User: A phenylalanine at the end of a helix, with glutamates nearby, marks this site on the bacterial ferric uptake regulation protein.

The target is: MILMRVNVEELKKEFTKFLKKKNMKVTKSRLNLIDLIADYNKHFEIEELVNWIANHKDKKVSRSTVYRTVKLLEEFGAVKEVIKKDNKTIYEFVIGRSHHDHLVCTECGRIIEFVDEEIEKLQEEICKKYNFKPAHHRLEIFGICEDCQKSK

The starting minibinder, 67 residues long, is: QSRYTPQQAANLIRVFQASRRRIQREAEARWRRRGLSPEERERRRRALEAEFERRLAELKAELRRRM

This is the structural model for those sequences.
């Protein structure tokens, strides 16, 4: 996993510098697309992303802007081709809101973020067993952190 | 085929370091609002720094594998 807990706003800032070095306009639509990709899926096909965006009412991005900006994000390194098969390209968004599970301390409110690949595999196996197409998941474990245990 | 250029690797590391600095500032502000002692804040700061150093090493290793 390349960039866990990376703030999408910092990507926008660095991408803005990148666009300026290329003498390209920094548009609201291009920055909005970064938010949309981060909210969509870690892996995506561009036409699927375009269709998904078309159904969103608060941030509209044209098809041409999606294609152009994905190419620029790929040049930047924030988006990466991972599979090319049957005239479809699957990209990976390597920055931003990677999925994290949480441990939440009920005494002090500390949040510990984690990702465990064995948990991810089990979730995939369960979805496969029931022929279920997952969109996303959340796992939160509530308890008492080490520091609060020691203060008792 | 899906390799990183040196410039792409540099871009990703810059994003990571900028995010790290922001998260550190926000955590320090939270600790102060909670009234944690300077000693407790320093301990938490060191732990957070160690976590970011581990993640940076993982990022660099992944980028090297794909360059």
């Amino acid at each position: 996993m390349i960039l866990m807990r990376v703030n999408v706003e910092e990507l926008k800032k660095e991408f803005t510098k990148f666009l300026k070095k290329k003498n390209m306009k920094v548009t609201k639509s291009r920055l909005n697309l970064i938010d949309l990709i981060a909210d969509y899926n870690k892996h995506f096909e561009i036409e699927e992303l375009v269709n998904w965006i078309a159904n969103h009412k608060d941030k509209k991005v044209s098809r041409s802007t999606v294609y152009r900006t994905v190419k620029l994000l790929e040049e930047f390194g924030a988006v990466k081709e991972v599979i090319k098969k049957d005239n479809k390209t699957i990209y990976e968004f390597v920055i931003g809101r990677s999925h994290h599970d949480h441990l939440v301390c009920t005494e002090c409110g500390r949040i510990i973020e984690f990702v465990d690949e064995e948990i991810e595999k089990l979730q995939e196996e369960i979805c496969k067993k029931y022929n279920f197409k997952p969109a996303h998941h959340r796992l939160e474990i509530f308890g008492i952190c080490e520091d609060c245990q020691k203060s008792k | 085929q899906s390799r990183y250029t040196p410039q792409q690797a540099a871009n990703l590391i810059r994003v990571f370091q900028a995010s790290r600095r922001r998260i550190q500032r926000e955590a320090e502000a939270r600790w102060r609002r909670r009234g944690l002692s300077p000693e407790e804040r320093e301990r938490r700061r060191r732990a957070l720094e160690a976590e970011f150093e581990r993640r940076l090493a993982e990022l660099k290793a992944e980028l090297r594998r794909r360059m």

What are the answers based on?

Model: Every structure is computer-modelled, and every effect on binding is predicted from those models rather than measured.

User: In the binder's opening loop, Gln1 grazes target Glu81. What does the replacement Q1S do?

Model: Predicted binding is essentially unchanged. Ser1 also grazes Glu81, while the binder shifts and its Ser2 loses a hydrogen bond to that residue's backbone.

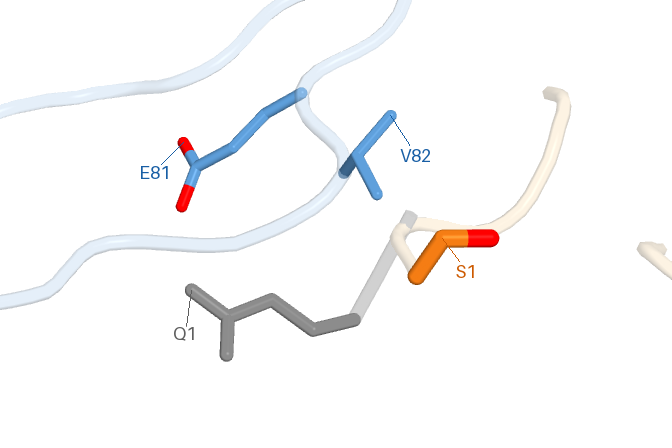
Q1S beside target Glu81 and Val82, with the old side chain gray, the new one orange and target residues blue. The close-ups each come from a single predicted structure, whose polar contacts are dashed; the text follows the consensus of the predictions, so the two can differ.

User: Leu12, in the binder's first helix, rests against target Leu3, Gly77, Val94 and Ile95. What about L12K?

Model: That brings a large predicted loss, with no reliable binding pose. Burying a charge in this hydrophobic patch is probably costly.

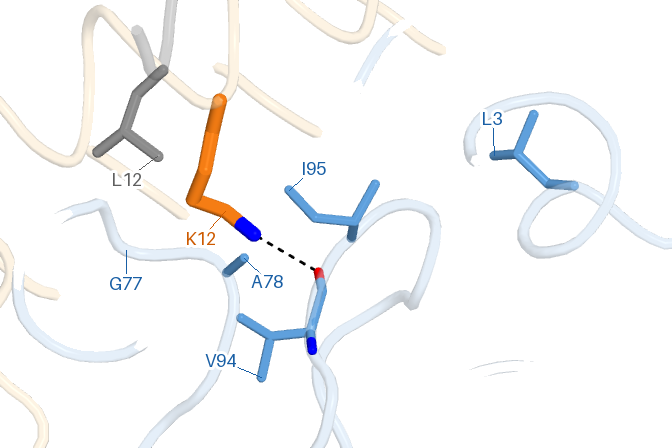
L12K among target Leu3, Gly77, Val94 and Ile95.

User: And L12S/I23E, which also changes a helix residue with no steady target contact?

Model: Expected binding stays level. The binder repositions, with Ser12 touching target Ile95 and hydrogen-bonding to the Gly96 backbone. That bond may offset the lost packing.

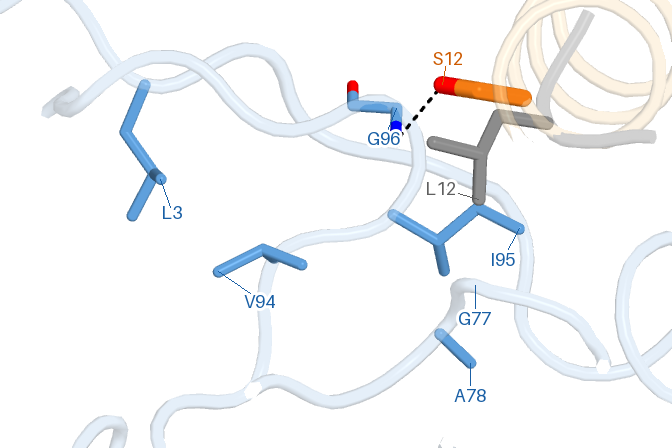
L12S near target Leu3, Ile95 and Gly96.

User: Binder Gln8 hydrogen-bonds to the backbone of target Glu74 and Glu75 and touches Phe76 and Gly77. Binder Arg22 forms a salt bridge with target Glu10. How does Q8F/R22M fare?

Model: It is expected to be a much weaker binder, and its placement is uncertain. Both replacements remove polar groups, so either could be responsible.

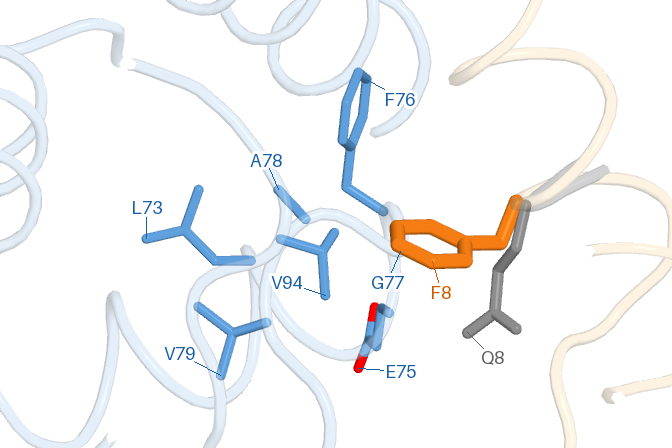
Q8F overlaid on the earlier pose, by target Glu75, Phe76 and Gly77.

User: In the binder's loop, Ser2 bonds to target Glu81's backbone, and Tyr4 lies against target Ile2 and Lys80. What about S2D/Y4F?

Model: A predicted gain makes this design the running best. Asp2 only brushes target Lys80 and Glu81, Phe4 meets target Lys80 and Val94, and the binder's Gln1 backbone bonds to Lys80. The loop may sit better, though neither replacement can take sole credit.

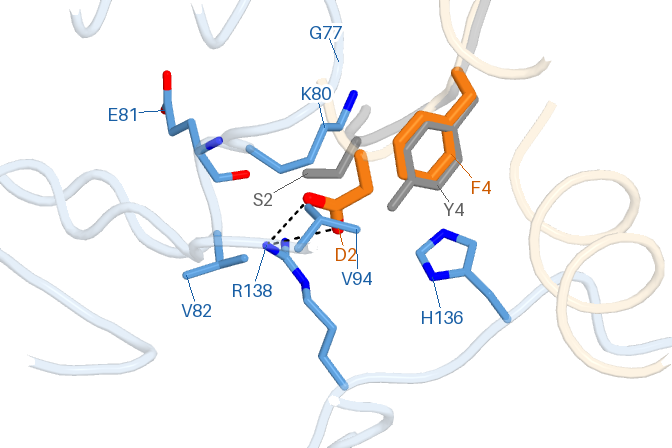
S2D/Y4F in the new pose, near target Lys80, Glu81 and Val94.

User: Binder Arg3 bonds through its backbone to target Lys80, while binder Asn11 touches target Phe76 and bonds to its backbone. What follows from R3Y/N11L?

Model: The predicted loss is large, and no dependable pose emerges. Leucine cannot supply asparagine's hydrogen bond, although Tyr3 may contribute too.

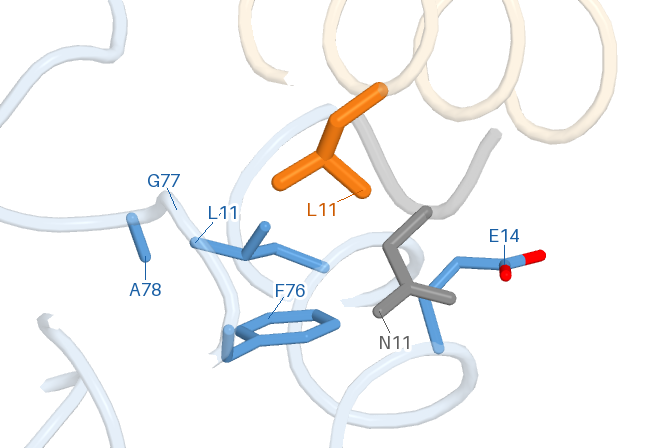
N11L beside target Glu14, Phe76 and Gly77.

User: On the binder's first helix, Ser19 touches target Val6 and bonds to Asn7, while Arg32 has no steady partner. And S19A/R32E?

Model: No real change in binding is predicted. Ala19 contacts target Val6 and Glu10, suggesting the serine hydroxyl is dispensable.

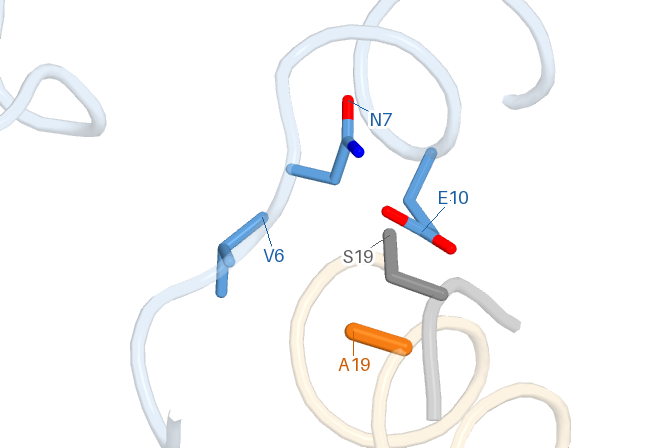
S19A with target Val6, Asn7 and Glu10.

User: Binder Phe4 meets target Lys80 and Val94, and binder Val15 nestles among target Glu10, Leu11, Glu14 and Phe76. What does F4R/V15L do?

Model: A much weaker binder is expected. Arg4 bonds to target Gly77's backbone but approaches the positive Lys80, which loses its bonds to the binder's loop. Leu15 reaches target Val6 and Ile95 but leaves Phe76. Repulsion or added bulk could explain the shifted pose.

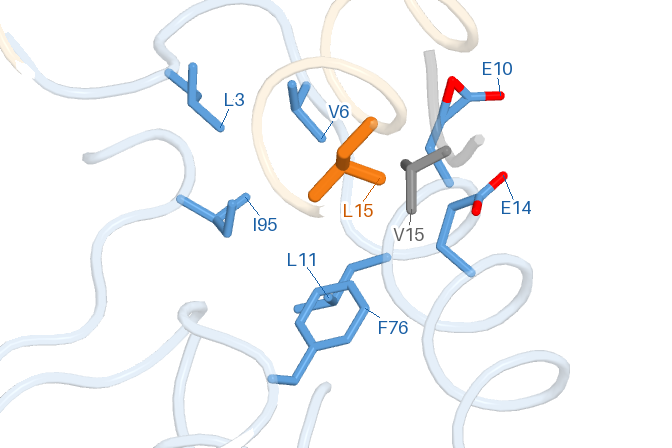
V15L among target Val6, Leu11, Phe76 and Ile95.

User: What about D2N/V15H, changing that valine and the aspartate that brushes target Lys80 and Glu81?

Model: This gives a large predicted loss and no trustworthy pose. Histidine may be too bulky or polar for valine's niche, but its effect is not isolated.

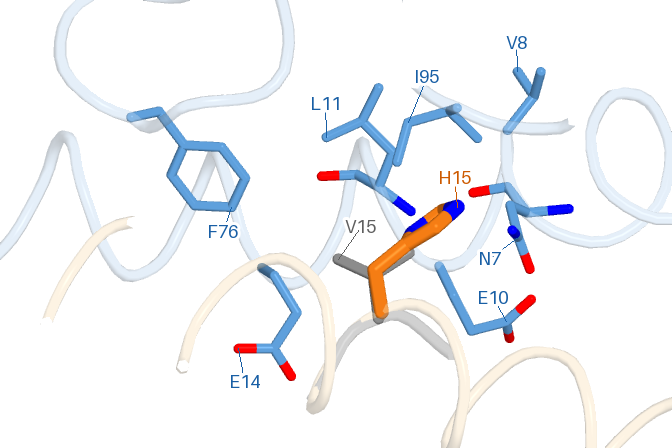
V15H overlaid on the earlier pose, by target Leu11, Glu14 and Phe76.

User: And R3I alone, where the binder's backbone bonds to target Lys80?

Model: It is expected to be a weaker binder. Ile3 keeps that bond, so the contacts do not explain the loss.

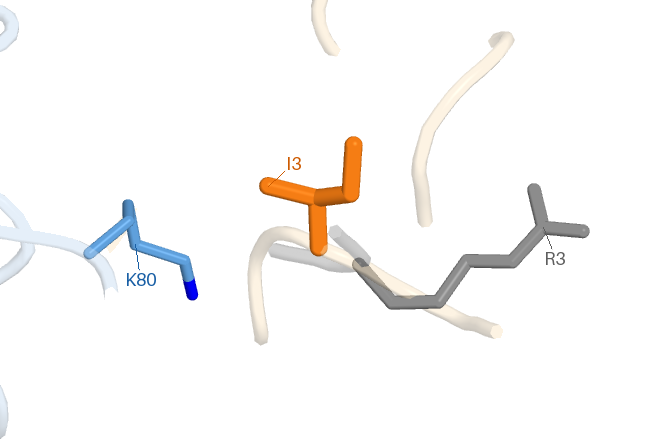
R3I in the new pose, beside target Lys80.

User: How does S19R fare, replacing the serine next to target Val6 and Asn7?

Model: Predicted binding holds about steady. The pose shifts and Arg19 lies against target Val6 and Glu10, so this position apparently accepts varied sizes.

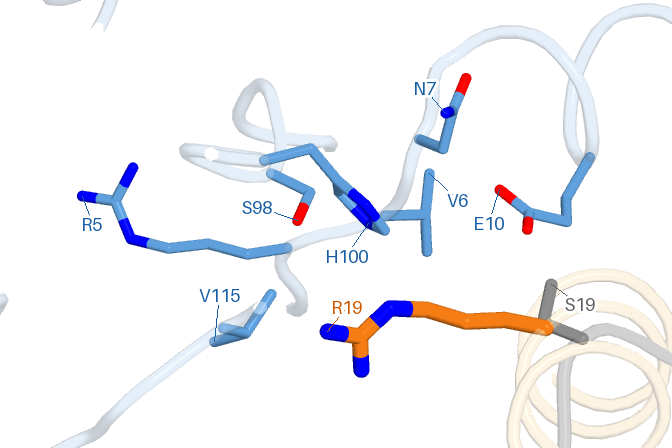
S19R in the new pose, near target Val6, Asn7 and Glu10.

User: F4L removes the binder's ring from target Lys80 and Val94. What happens?

Model: This design is expected to be a stronger binder and becomes the running best. Leu4 merely grazes target Gly77, and the loop's bonds to Lys80 disappear. However, binder Leu12 and Val15 now reach target Met4, so a reseated helix may account for the gain.

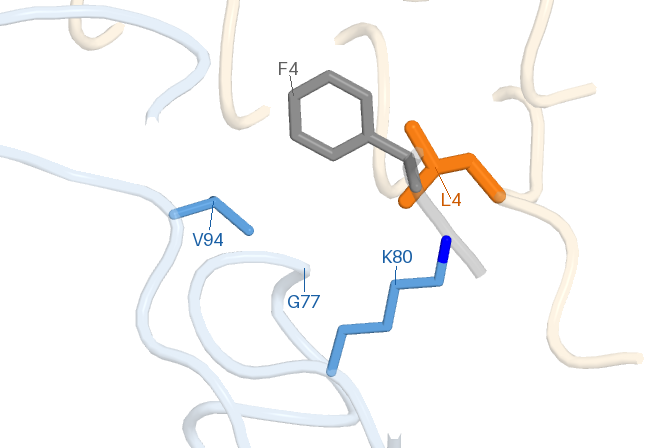
F4L near target Gly77, Lys80 and Val94.

User: Binder Asn11 still bonds to target Phe76, and Arg55, on the binder's second helix, has no steady contact. What about N11E/R55M?

Model: A large loss is predicted, with the pose unresolved. Glutamate cannot donate asparagine's hydrogen bond and may repel target Glu14, though Met55 could also matter.

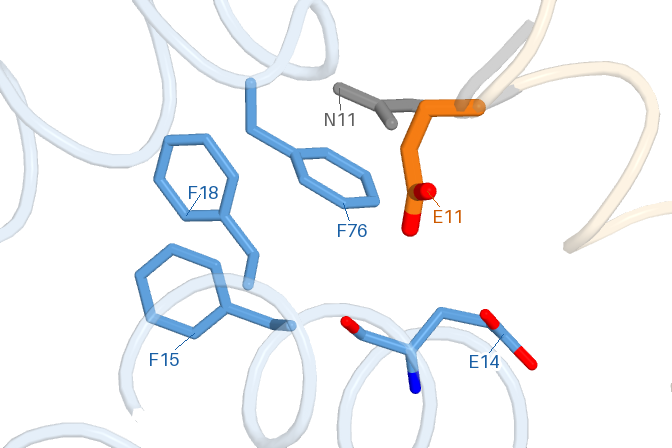
N11E overlaid on the earlier pose, by target Glu14, Phe18 and Phe76.

User: And R22P/R55M, which includes the arginine paired with target Glu10?

Model: It is expected to be a far weaker binder. In a shifted pose, Pro22 only skims target Asn7 and Glu10, while Met55 meets target Met4 and Arg5. Proline removes the salt bridge and probably distorts the helix, but neither replacement appears alone.

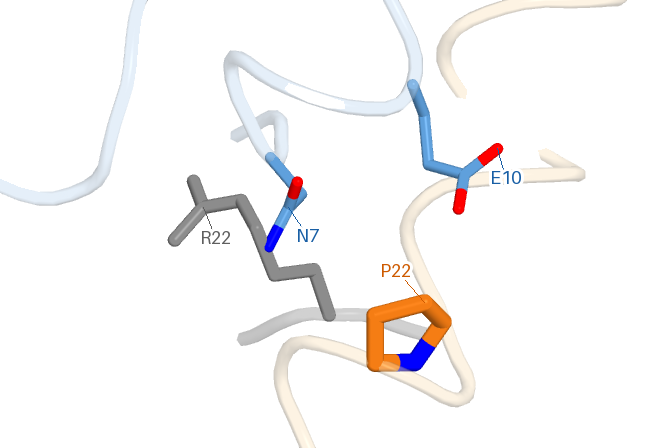
R22P in the new pose, beside target Asn7 and Glu10.

User: Binder Gln1 now grazes target Val82, and binder Leu4 grazes target Gly77. What does Q1M/L4F do?

Model: It yields a predicted gain and becomes the running best. Met1 has no steady contact, Phe4 rests on target Leu3 and Lys80, binder Arg3 regains its Lys80 bond, and binder Ser19 bonds to target Asn7's backbone. Only Met1 distinguishes this from the S2D/Y4F design, so it may help indirectly.

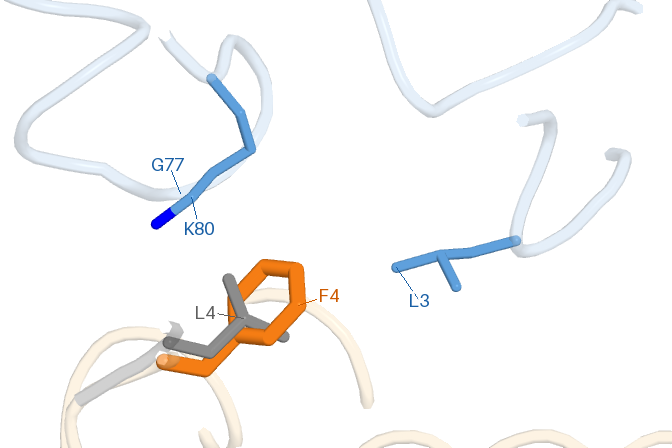
L4F with target Leu3, Gly77 and Lys80.

User: What about N11H alone, at the contact with target Phe76?

Model: The result is a large predicted loss, without a reliable pose. Histidine can donate a hydrogen bond, but its ring probably cannot match asparagine's fit.

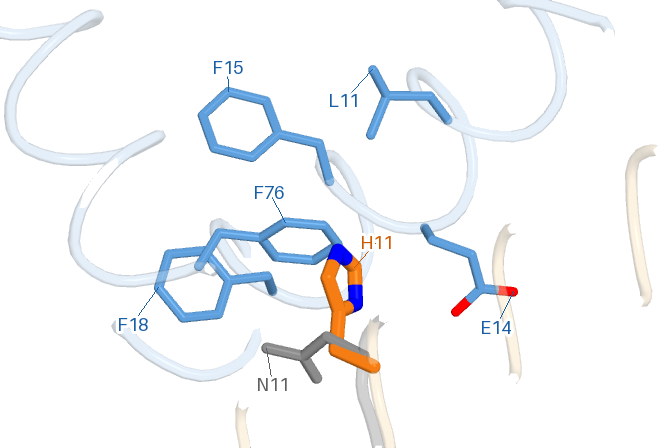
N11H overlaid on the earlier pose, by target Glu14, Phe18 and Phe76.

User: N11L/L12M changes that asparagine and the leucine now touching target Met4 and Gly77. How does it compare?

Model: Expect a much weaker binder, with no settled placement. Losing Asn11's hydrogen bond is a plausible cause, although Met12 is not cleared.

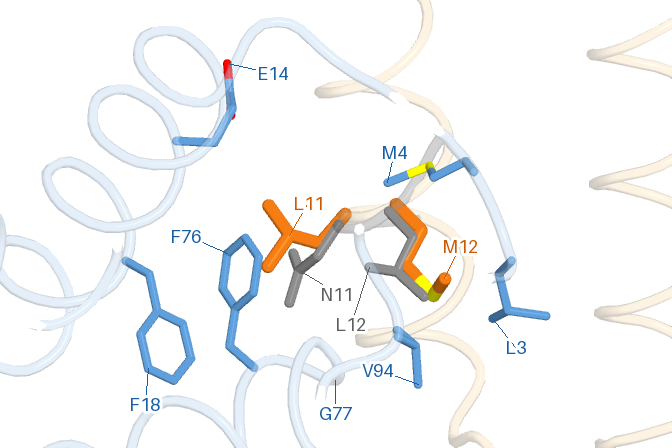
N11L/L12M overlaid on the earlier pose, by target Met4, Phe76 and Gly77.

User: And Q8F alone, replacing the glutamine bonded to target Glu74 and Glu75?

Model: The predicted loss is large, and the pose is uncertain. Phenylalanine cannot make those bonds to the backbone, which may also suffice to explain Q8F/R22M.

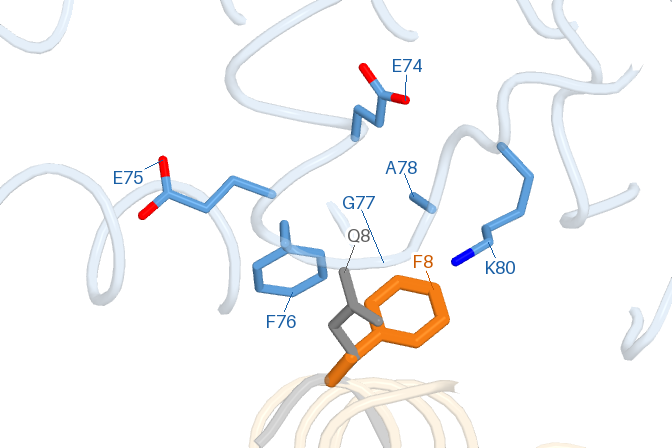
Q8F overlaid on the earlier pose, by target Glu74, Glu75 and Phe76.

User: Which design is best overall?

Model: The one carrying Q1M/S2D/Y4F is expected to be a much stronger binder than the start, and its interface is confidently modelled.

Its sequence is: MDRFTPQQAANLIRVFQASRRRIQREAEARWRRRGLSPEERERRRRALEAEFERRLAELKAELRRRM

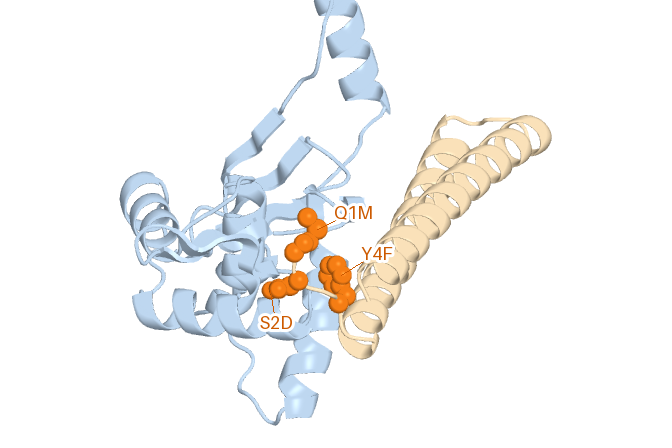
The final complex, with the target pale blue, the binder pale orange and side chains that differ from the start as orange spheres.

User: What does this target want from a binder?

Model: The predictions favor a helix with amide side chains, Gln8 and Asn11, bonding to the target backbone from Glu74 to Phe76. They also favor an uncharged residue at binder position 12 and, on evidence from paired replacements only, a compact Val15 against target Leu11 and Phe76 and an Arg22 beside target Glu10. Binder position 19 is permissive.

The predicted gains all arise in the binder's opening loop, where the preferred combination is Met1, Asp2, Arg3 and a hydrophobic residue at position 4. The predictions argue against a phenyl ring at 8, replacing Asn11, lysine at 12 and isoleucine at 3, and less certainly against arginine at 4, larger residues at 15 and proline at 22.